Side-chain edits in a minibinder against a Micromonospora kinase

The starting design was a 65-residue minibinder modelled against a Micromonospora kinase, possibly a single domain of it. All structures and binding effects described here, however plausible, were computed rather than measured.

Target: MRAGVILYGPPVEDTITAALRELDHRFALFPRVKAGAGRTDGYRMVSHEHFDELREQGEIIWENRRYGSVYGVEKSLLLSLADRSVPVLHLGQPAAIGAVREATPSIRWVVVSLWCPRRIAAARIVARKTGDAGDRLTAWDETEPLPSADMEFDTAAAEPAAIARTIRAWLQEGGADSQQRI

Starting design: MSEDDFEDLLPIRDPPVRAVLRVFFEIPANFRVKLTVPGPDGTRYVYIFEFKNGRLLSKKFYEER

In silico complex, binder last:
């Protein structure tokens, strides 16, 4: 069965993805499709018209808007990446996880919740020096608590390398998608 | 993690949970994690572990629906 990792918890999901890729080359960032201005790193950039075409084709499993941009999870790209790697998908809404699970029942997802105290999140956001700290902290504040996950880490109390090794160990033992158990 | 700490965890039968605990034995680090595995009849088994400076600080187990 194909496997995937969902990381839920700004601002550290990029750090954990980097640690996973350093640990094991089978982990690969899934590039969400994006239309709009701003950061392009890690995204599959498309026009708004192309995004609309993907939506009309039924390719968009989940979409959200933020800061004048639209972001989406493209089904065919996700399934294709899962054939050759363990995709690492960053999500920020509990409903997105449900949508991804429903659309990709052939993938065994491990849902990882990453959290920290607000003061730590604020310090991490400011330390990145991207010039959008206020917007990012607002996005952090608006991130809903995840009601359940396979694994939950306090990222102030755990090192990224330890988190990455934990995720890999869980996957190697065939940790089950909780949806498959009812 | 000491051998005594690991032996206190040996009754845990869930293979993914045991695999996670071995990570700390192999690389002593600061580590706080909550793990959830499916149980019978739609219940879930929840494990909470905290390790600091190579020691098990706390462990908790409970069921939830």
């Amino acid at each position: 069965m194909r496997a995937g990792v969902i990381l839920y918890g700004p601002p550290v999901e990029d750090t954990i993805t980097a640690a996973l890729r350093e640990l094991d080359h089978r982990f690969a960032l899934f590039p969400r499709v994006k239309a709009g201005a701003g950061r392009t790193d890690g995204y599959r950039m498309v026009s708004h018209e192309h995004f609309d075409e993907l939506r009309e084709q039924g390719e968009i499993i989940w979409e959200n808007r933020r800061y004048g941009s639209v972001y989406g999870v493209e089904k065919s790209l996700l399934l294709s990446l899962a054939d050759r790697s363990v995709p690492v998908l960053h999500l920020g809404q509990p409903a997105a996880i449900g949508a991804v699970r429903e659309a990709t029942p052939s993938i065994r997802w491990v849902v990882v919740s990453l959290w920290c105290p607000r003061r730590i999140a604020a310090a991490r956001i400011v330390a990145r020096k991207t010039g959008d700290a206020g917007d990012r902290l607002t996005a952090w504040d608006e991130t809903e608590p995840l009601p359940s996950a396979d694994m939950e880490f306090d990222t102030a109390a755990a090192e990224p390398a330890a988190i990455a090794r934990t995720i890999r160990a869980w996957l190697q033992e065939g940790g089950a998608d909780s949806q498959q158990r009812i | 993690m000491s051998e005594d700490d690991f032996e206190d965890l040996l009754p845990i039968r869930d293979p993914p949970v045991r695999a996670v605990l071995r990570v700390f034995f192999e690389i002593p680090a600061n580590f706080r994690v909550k793990l959830t595995v499916p149980g019978p009849d739609g219940t879930r088994y929840v494990y909470i572990f905290e390790f600091k400076n190579g020691r098990l600080l706390s462990k908790k187990f409970y069921e939830e629906r």

The binder's first strand paired with the target's strand around E152 and F153, while its second helix lay against the target helix bearing R165, T166, W170 and E173. Each step edited the best design so far, called the template. Residues numbered above 65 belong to the target, and the rest to the binder.

Step 1. The edits were F31→A, R32→S, V33→A and K34→E. F31 and V33 had packed against target F153, while R32 and K34 had formed salt bridges with D154 and E152. With these introduced, predicted binding weakened sharply. The variant could not be placed reliably. Stripping hydrophobic bulk and putting an acid beside E152 probably both hurt.

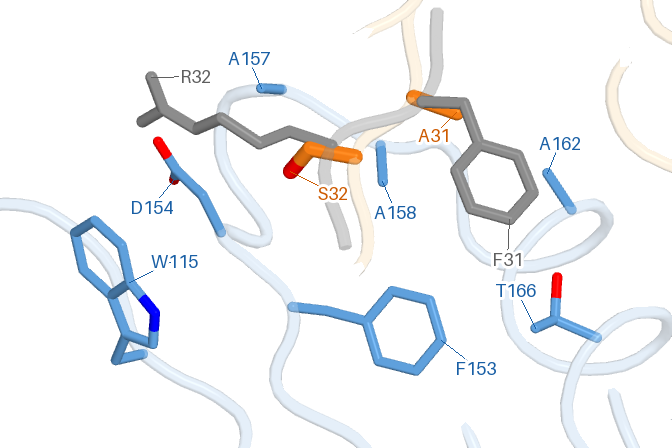
F31→A and R32→S overlaid on the template's pose near F153 and D154, with old side chains gray, new ones orange and target residues blue. Here and below, any dashes link polar atoms that lie close in one sampled model; the text goes by what most predictions agree on, which may be fewer bonds.

Step 2. K34→N replaced a lysine that met target E152 through packing, backbone hydrogen bonding and a salt bridge. Against the template, the variant was predicted to bind more weakly. Asparagine kept the packing and backbone pairing but offered a neutral hydrogen bond in place of the salt bridge, suggesting that the charge mattered.

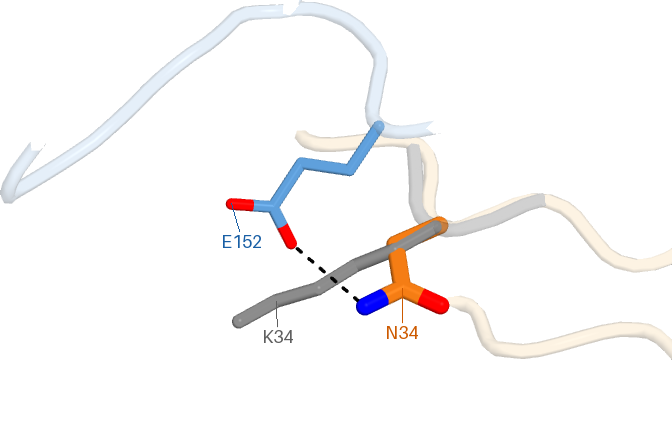
K34→N beside target E152.

Step 3. P16→F, N30→G and V33→S came together. P16 had rested on target W170, E173 and G175, N30 had grazed the loop around A158, and V33 had packed against F153. The set greatly weakened the modelled interaction. No dependable pose emerged; crowding at position 16 or lost hydrophobic contact at 33 could have been responsible.

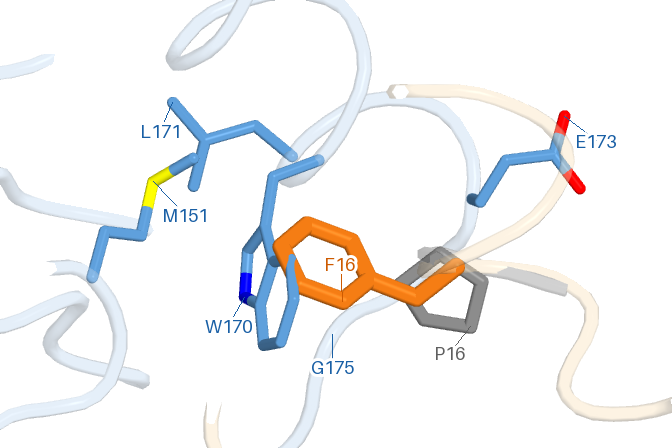
P16→F overlaid on the template's pose near target W170, E173 and G175.

Step 4. A19→G, I27→V and R32→P altered residues that had contacted target A169 and E173, R165, and D154, respectively. So edited, the binder was expected to bind less strongly. All three replacements made only marginal contact, and the D154 salt bridge disappeared. Glycine may also have loosened the helix, and proline, lacking a backbone NH, may have disturbed the strand.

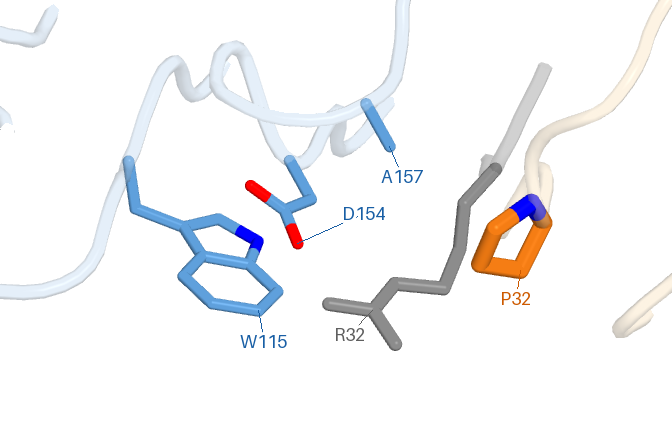
R32→P near target W115, D154 and A157.

Step 5. I27→D changed a loop residue that had packed against target R165. Where this edit was made, predicted affinity climbed, and the variant became the template. Aspartate kept the packing and added a salt bridge and a backbone hydrogen bond to R165, while binder F24 gained contact with A162. Pairing the arginine's charge apparently outweighed the accompanying loss of the R32–D154 salt bridge.

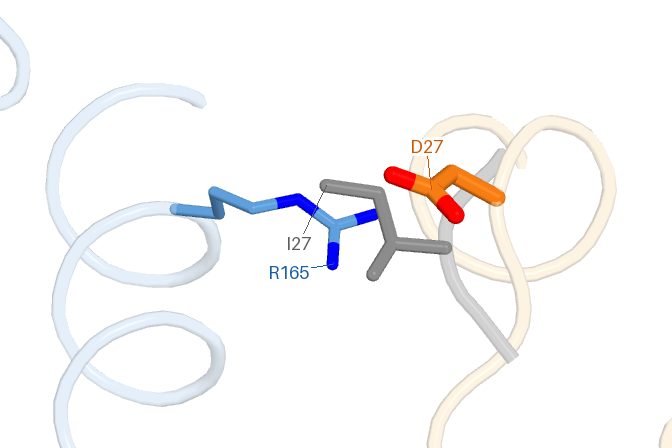
I27→D beside target R165.

Step 6. The edits were V17→S, F24→W and K34→N. V17 had brushed target W170, F24 had packed against A162, R165 and T166, and K34 had paired with E152. With these in place, computed binding fell steeply. The model found no convincing pose. K34→N had already been unfavorable alone, and tryptophan may have been too large for position 24.

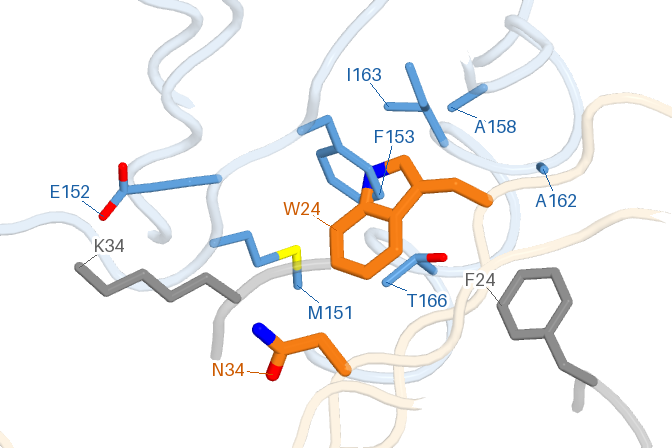
F24→W and K34→N overlaid on the template's pose near target E152, A162 and T166.

Step 7. F24→W, again at the contact with the target helix, was paired with N30→S, where asparagine had lightly touched A157 and A158. Relative to the template, the variant was predicted to bind far more weakly. Its placement was again uncertain. Tryptophan, shared with step 6, was the likelier cause, although it was never tested alone.

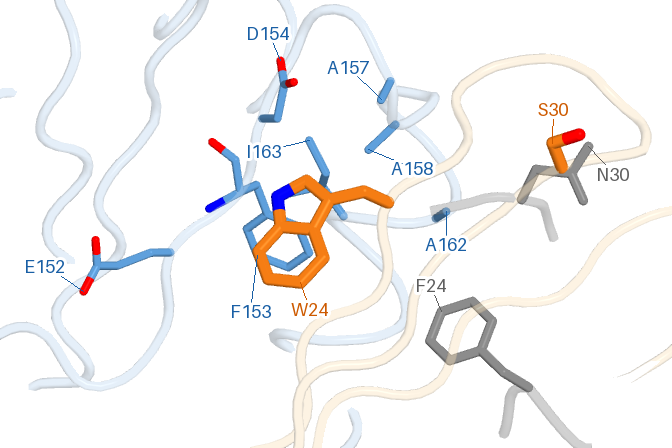
F24→W and N30→S overlaid on the template's pose near target A157, A158 and A162.

Step 8. P16→A changed a residue resting on target W170, and D27→I reverted the partner of R165. The pair weakened the predicted interaction. Alanine still reached W170, but isoleucine only packed against R165, without the salt bridge or hydrogen bond. This mirrored step 5 and pointed to the missing aspartate.

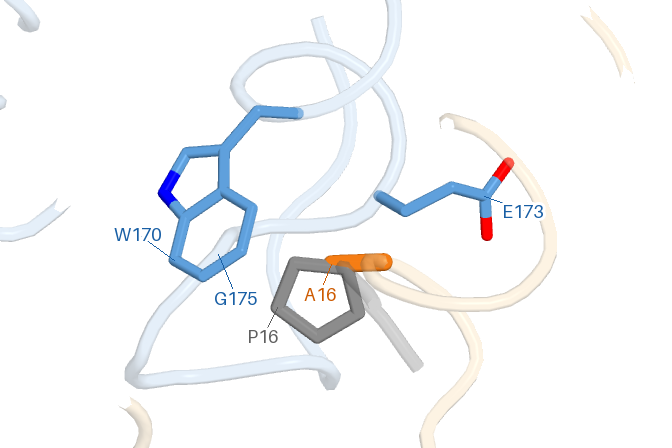
P16→A near target W170, E173 and G175.

Step 9. R32→K replaced an arginine that now only skimmed target E152, F153 and D154. The edited binder was expected to bind about as strongly, and the template was retained. Lysine made the same faint contacts, as might be expected from exchanging long, positive side chains at a lightly engaged position.

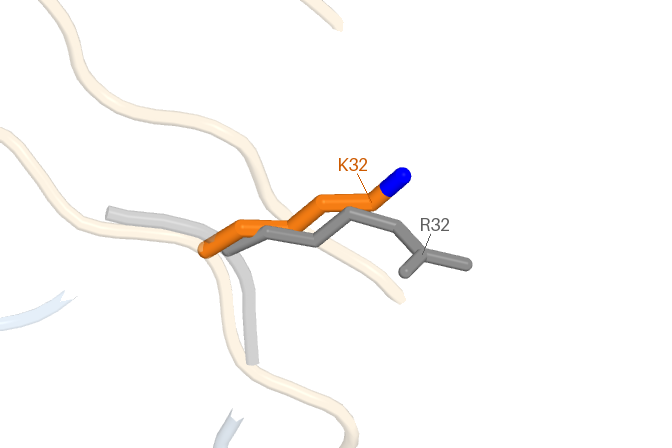
R32→K, with no target residue close enough to be drawn.

Step 10. The same R32→K edit was combined with F61→Y, at a third-strand position without steady target contact. Modelled affinity rose, and both edits were carried forward. K32 remained peripheral and Y61 stayed off the interface, but binder V23 gained packing against A169, and F31 against A162. Comparison with step 9 implicated the tyrosine, alone or together with K32, though no direct contact explained its effect.

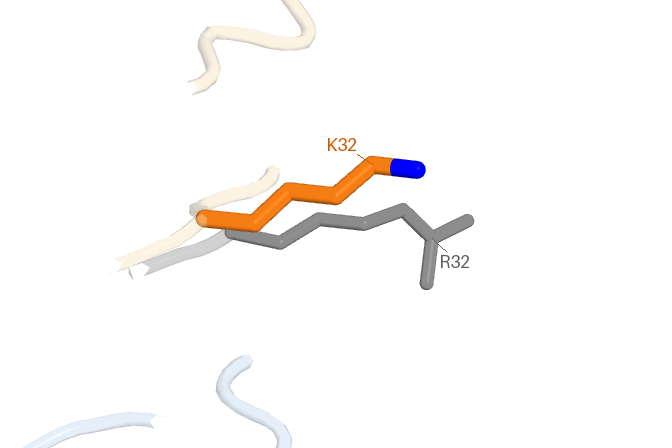
R32→K, again with no target residue within drawing range.

Step 11. The edits were P16→H, V20→A and E64→R. P16 had packed against target W170 and V20 against T166, while E64 had no stable contact. Once they were introduced, predicted binding improved, giving a new template. H16 contacted W170 and E173, A20 withdrew to a light touch, and R64 grazed P147. Binder V23 moved onto T166 and K32 paired with the D154 backbone, while D27 retained only its salt bridge. The smaller residue at 20 may have let the binder resettle, but no edit was isolated.

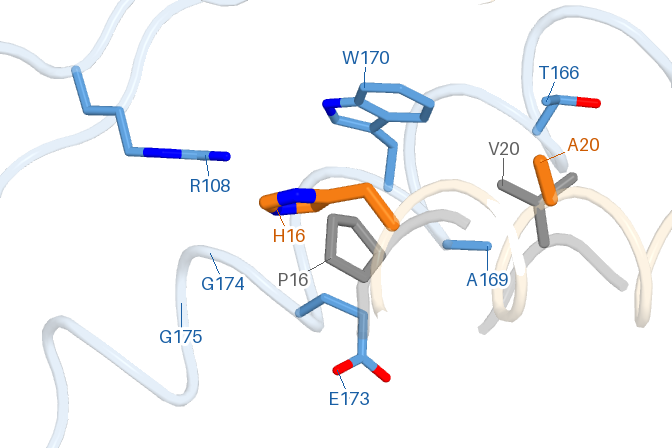
P16→H and V20→A near target T166, W170 and E173.

Step 12. F24→M and F31→Y replaced rings that had packed against target T166 and A162, respectively. Compared with the template, this variant bound more weakly in the prediction. Both new residues reached F153, and Y31 hydrogen-bonded to the A162 backbone, but binder L35 and V37 lost their packing against W170. Gains at one end of the interface seemed to have cost contact at the other.

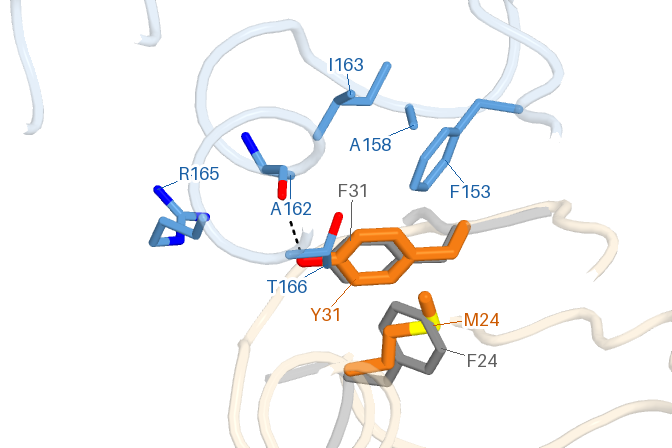
F24→M and F31→Y near target F153, A162 and T166.

Step 13. R22→K changed a residue barely in reach of target E173, and K34→D replaced the salt-bridge partner of E152. Together they severely weakened the computed interaction. No reliable pose remained. The first edit was conservative, so repulsion between D34 and E152 was the more plausible cause, consistent with step 1.

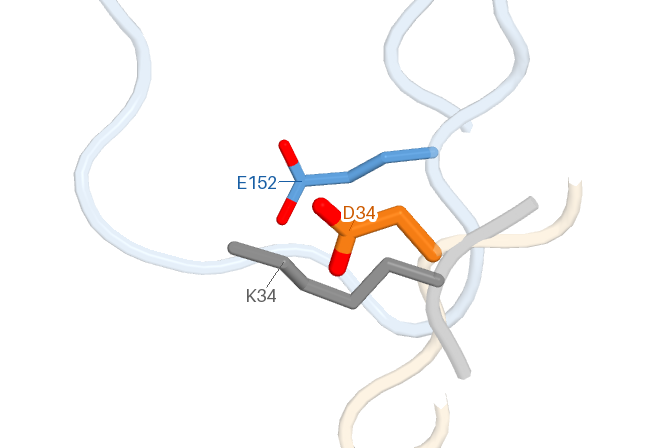
K34→D overlaid on the template's pose beside target E152.

Step 14. E7→I, P11→G and P28→D, all at positions without steady target contact, accompanied F31→Y at the A162 contact. With these edits, the binder was predicted to bind more strongly, and it became the template. Y31 packed against F153 and A162 and again hydrogen-bonded to the A162 backbone, this time with the W170 contacts intact. D27 regained packing against R165. The hydroxyl offered a plausible explanation and shifted suspicion in step 12 toward M24, although the three other edits could have contributed.

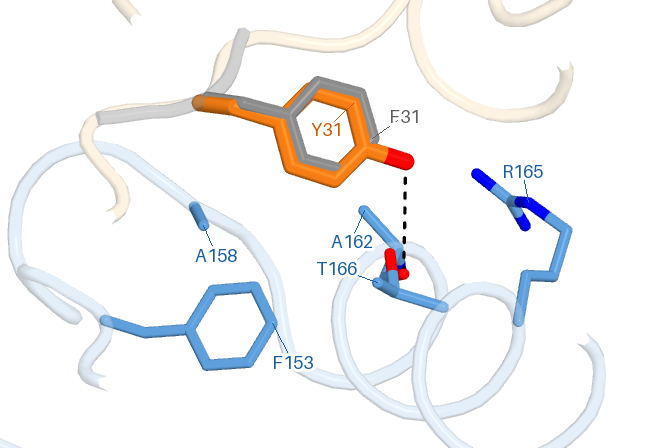
F31→Y near target F153, A162 and T166.

Step 15. The edits were P15→E, R22→Q, F24→I and L35→M. P15 and R22 had brushed target E173, F24 had packed against T166, and L35 against M151 and W170. Predicted affinity dropped substantially. E15 placed a like charge near E173, Q22 lost contact, I24 scarcely reached T166, and M35 lost M151. Repulsion and thinner packing probably acted together.

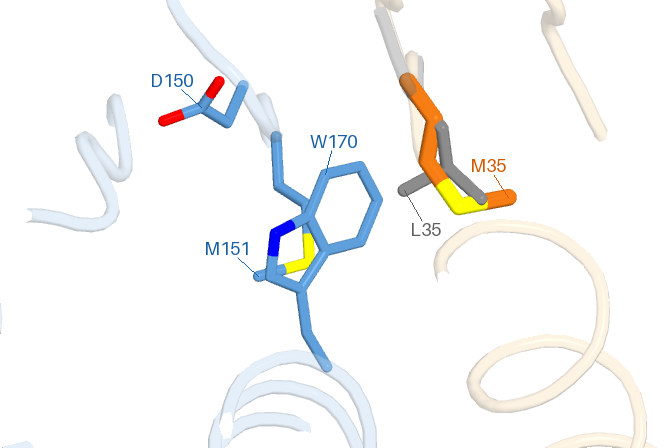
L35→M near target D150, M151 and W170.

Step 16. K34→Y again replaced the lysine paired with target E152. With this edit, modelled binding weakened. Only the backbone hydrogen bonding survived, suggesting that an aromatic ring could not substitute for lysine's charge and flexible reach.

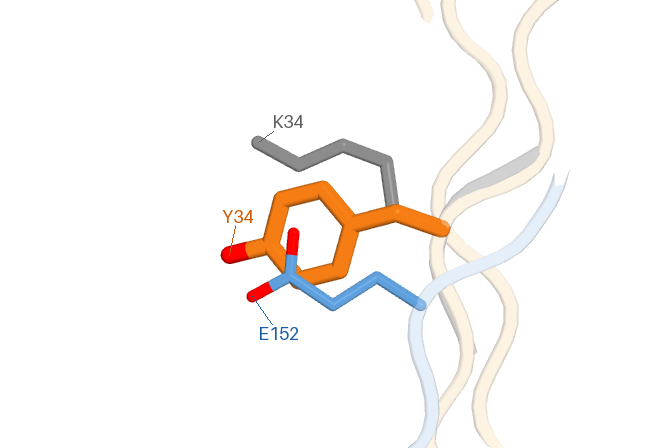
K34→Y beside target E152.

The best design was that of step 14, which had a confidently modelled interface and was predicted to bind far better than the start. It carried E7→I, P11→G, P16→H, V20→A, I27→D, P28→D, F31→Y, R32→K, F61→Y and E64→R.

Final design: MSEDDFIDLLGIRDPHVRAALRVFFEDDANYKVKLTVPGPDGTRYVYIFEFKNGRLLSKKYYERR

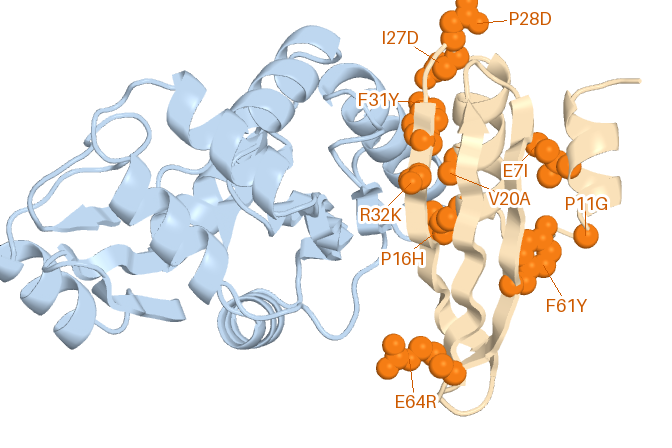
The final complex, with the target pale blue, the binder pale orange and side chains differing from the start as orange spheres.

Overall, the predictions favored a binder strand paired through positions 32, 34 and 36 with the backbone of target D154, E152 and D150. Single edits most clearly supported an acid at 27 facing R165 and a lysine at 34 facing E152. Between these charges and along the strand, the favored design kept hydrophobic packing: V23 and F24 against T166, V33 against F153, and L35 and V37 against W170. Tyrosine at 31, hydrogen-bonded to the A162 backbone, and histidine at 16, against W170 and E173, were favored only in combination with other edits. The predictions argued against neutral residues at 34 and, on evidence from grouped edits, against acids near E152 or E173, replacement of F24, shrinking V33 and proline at 32.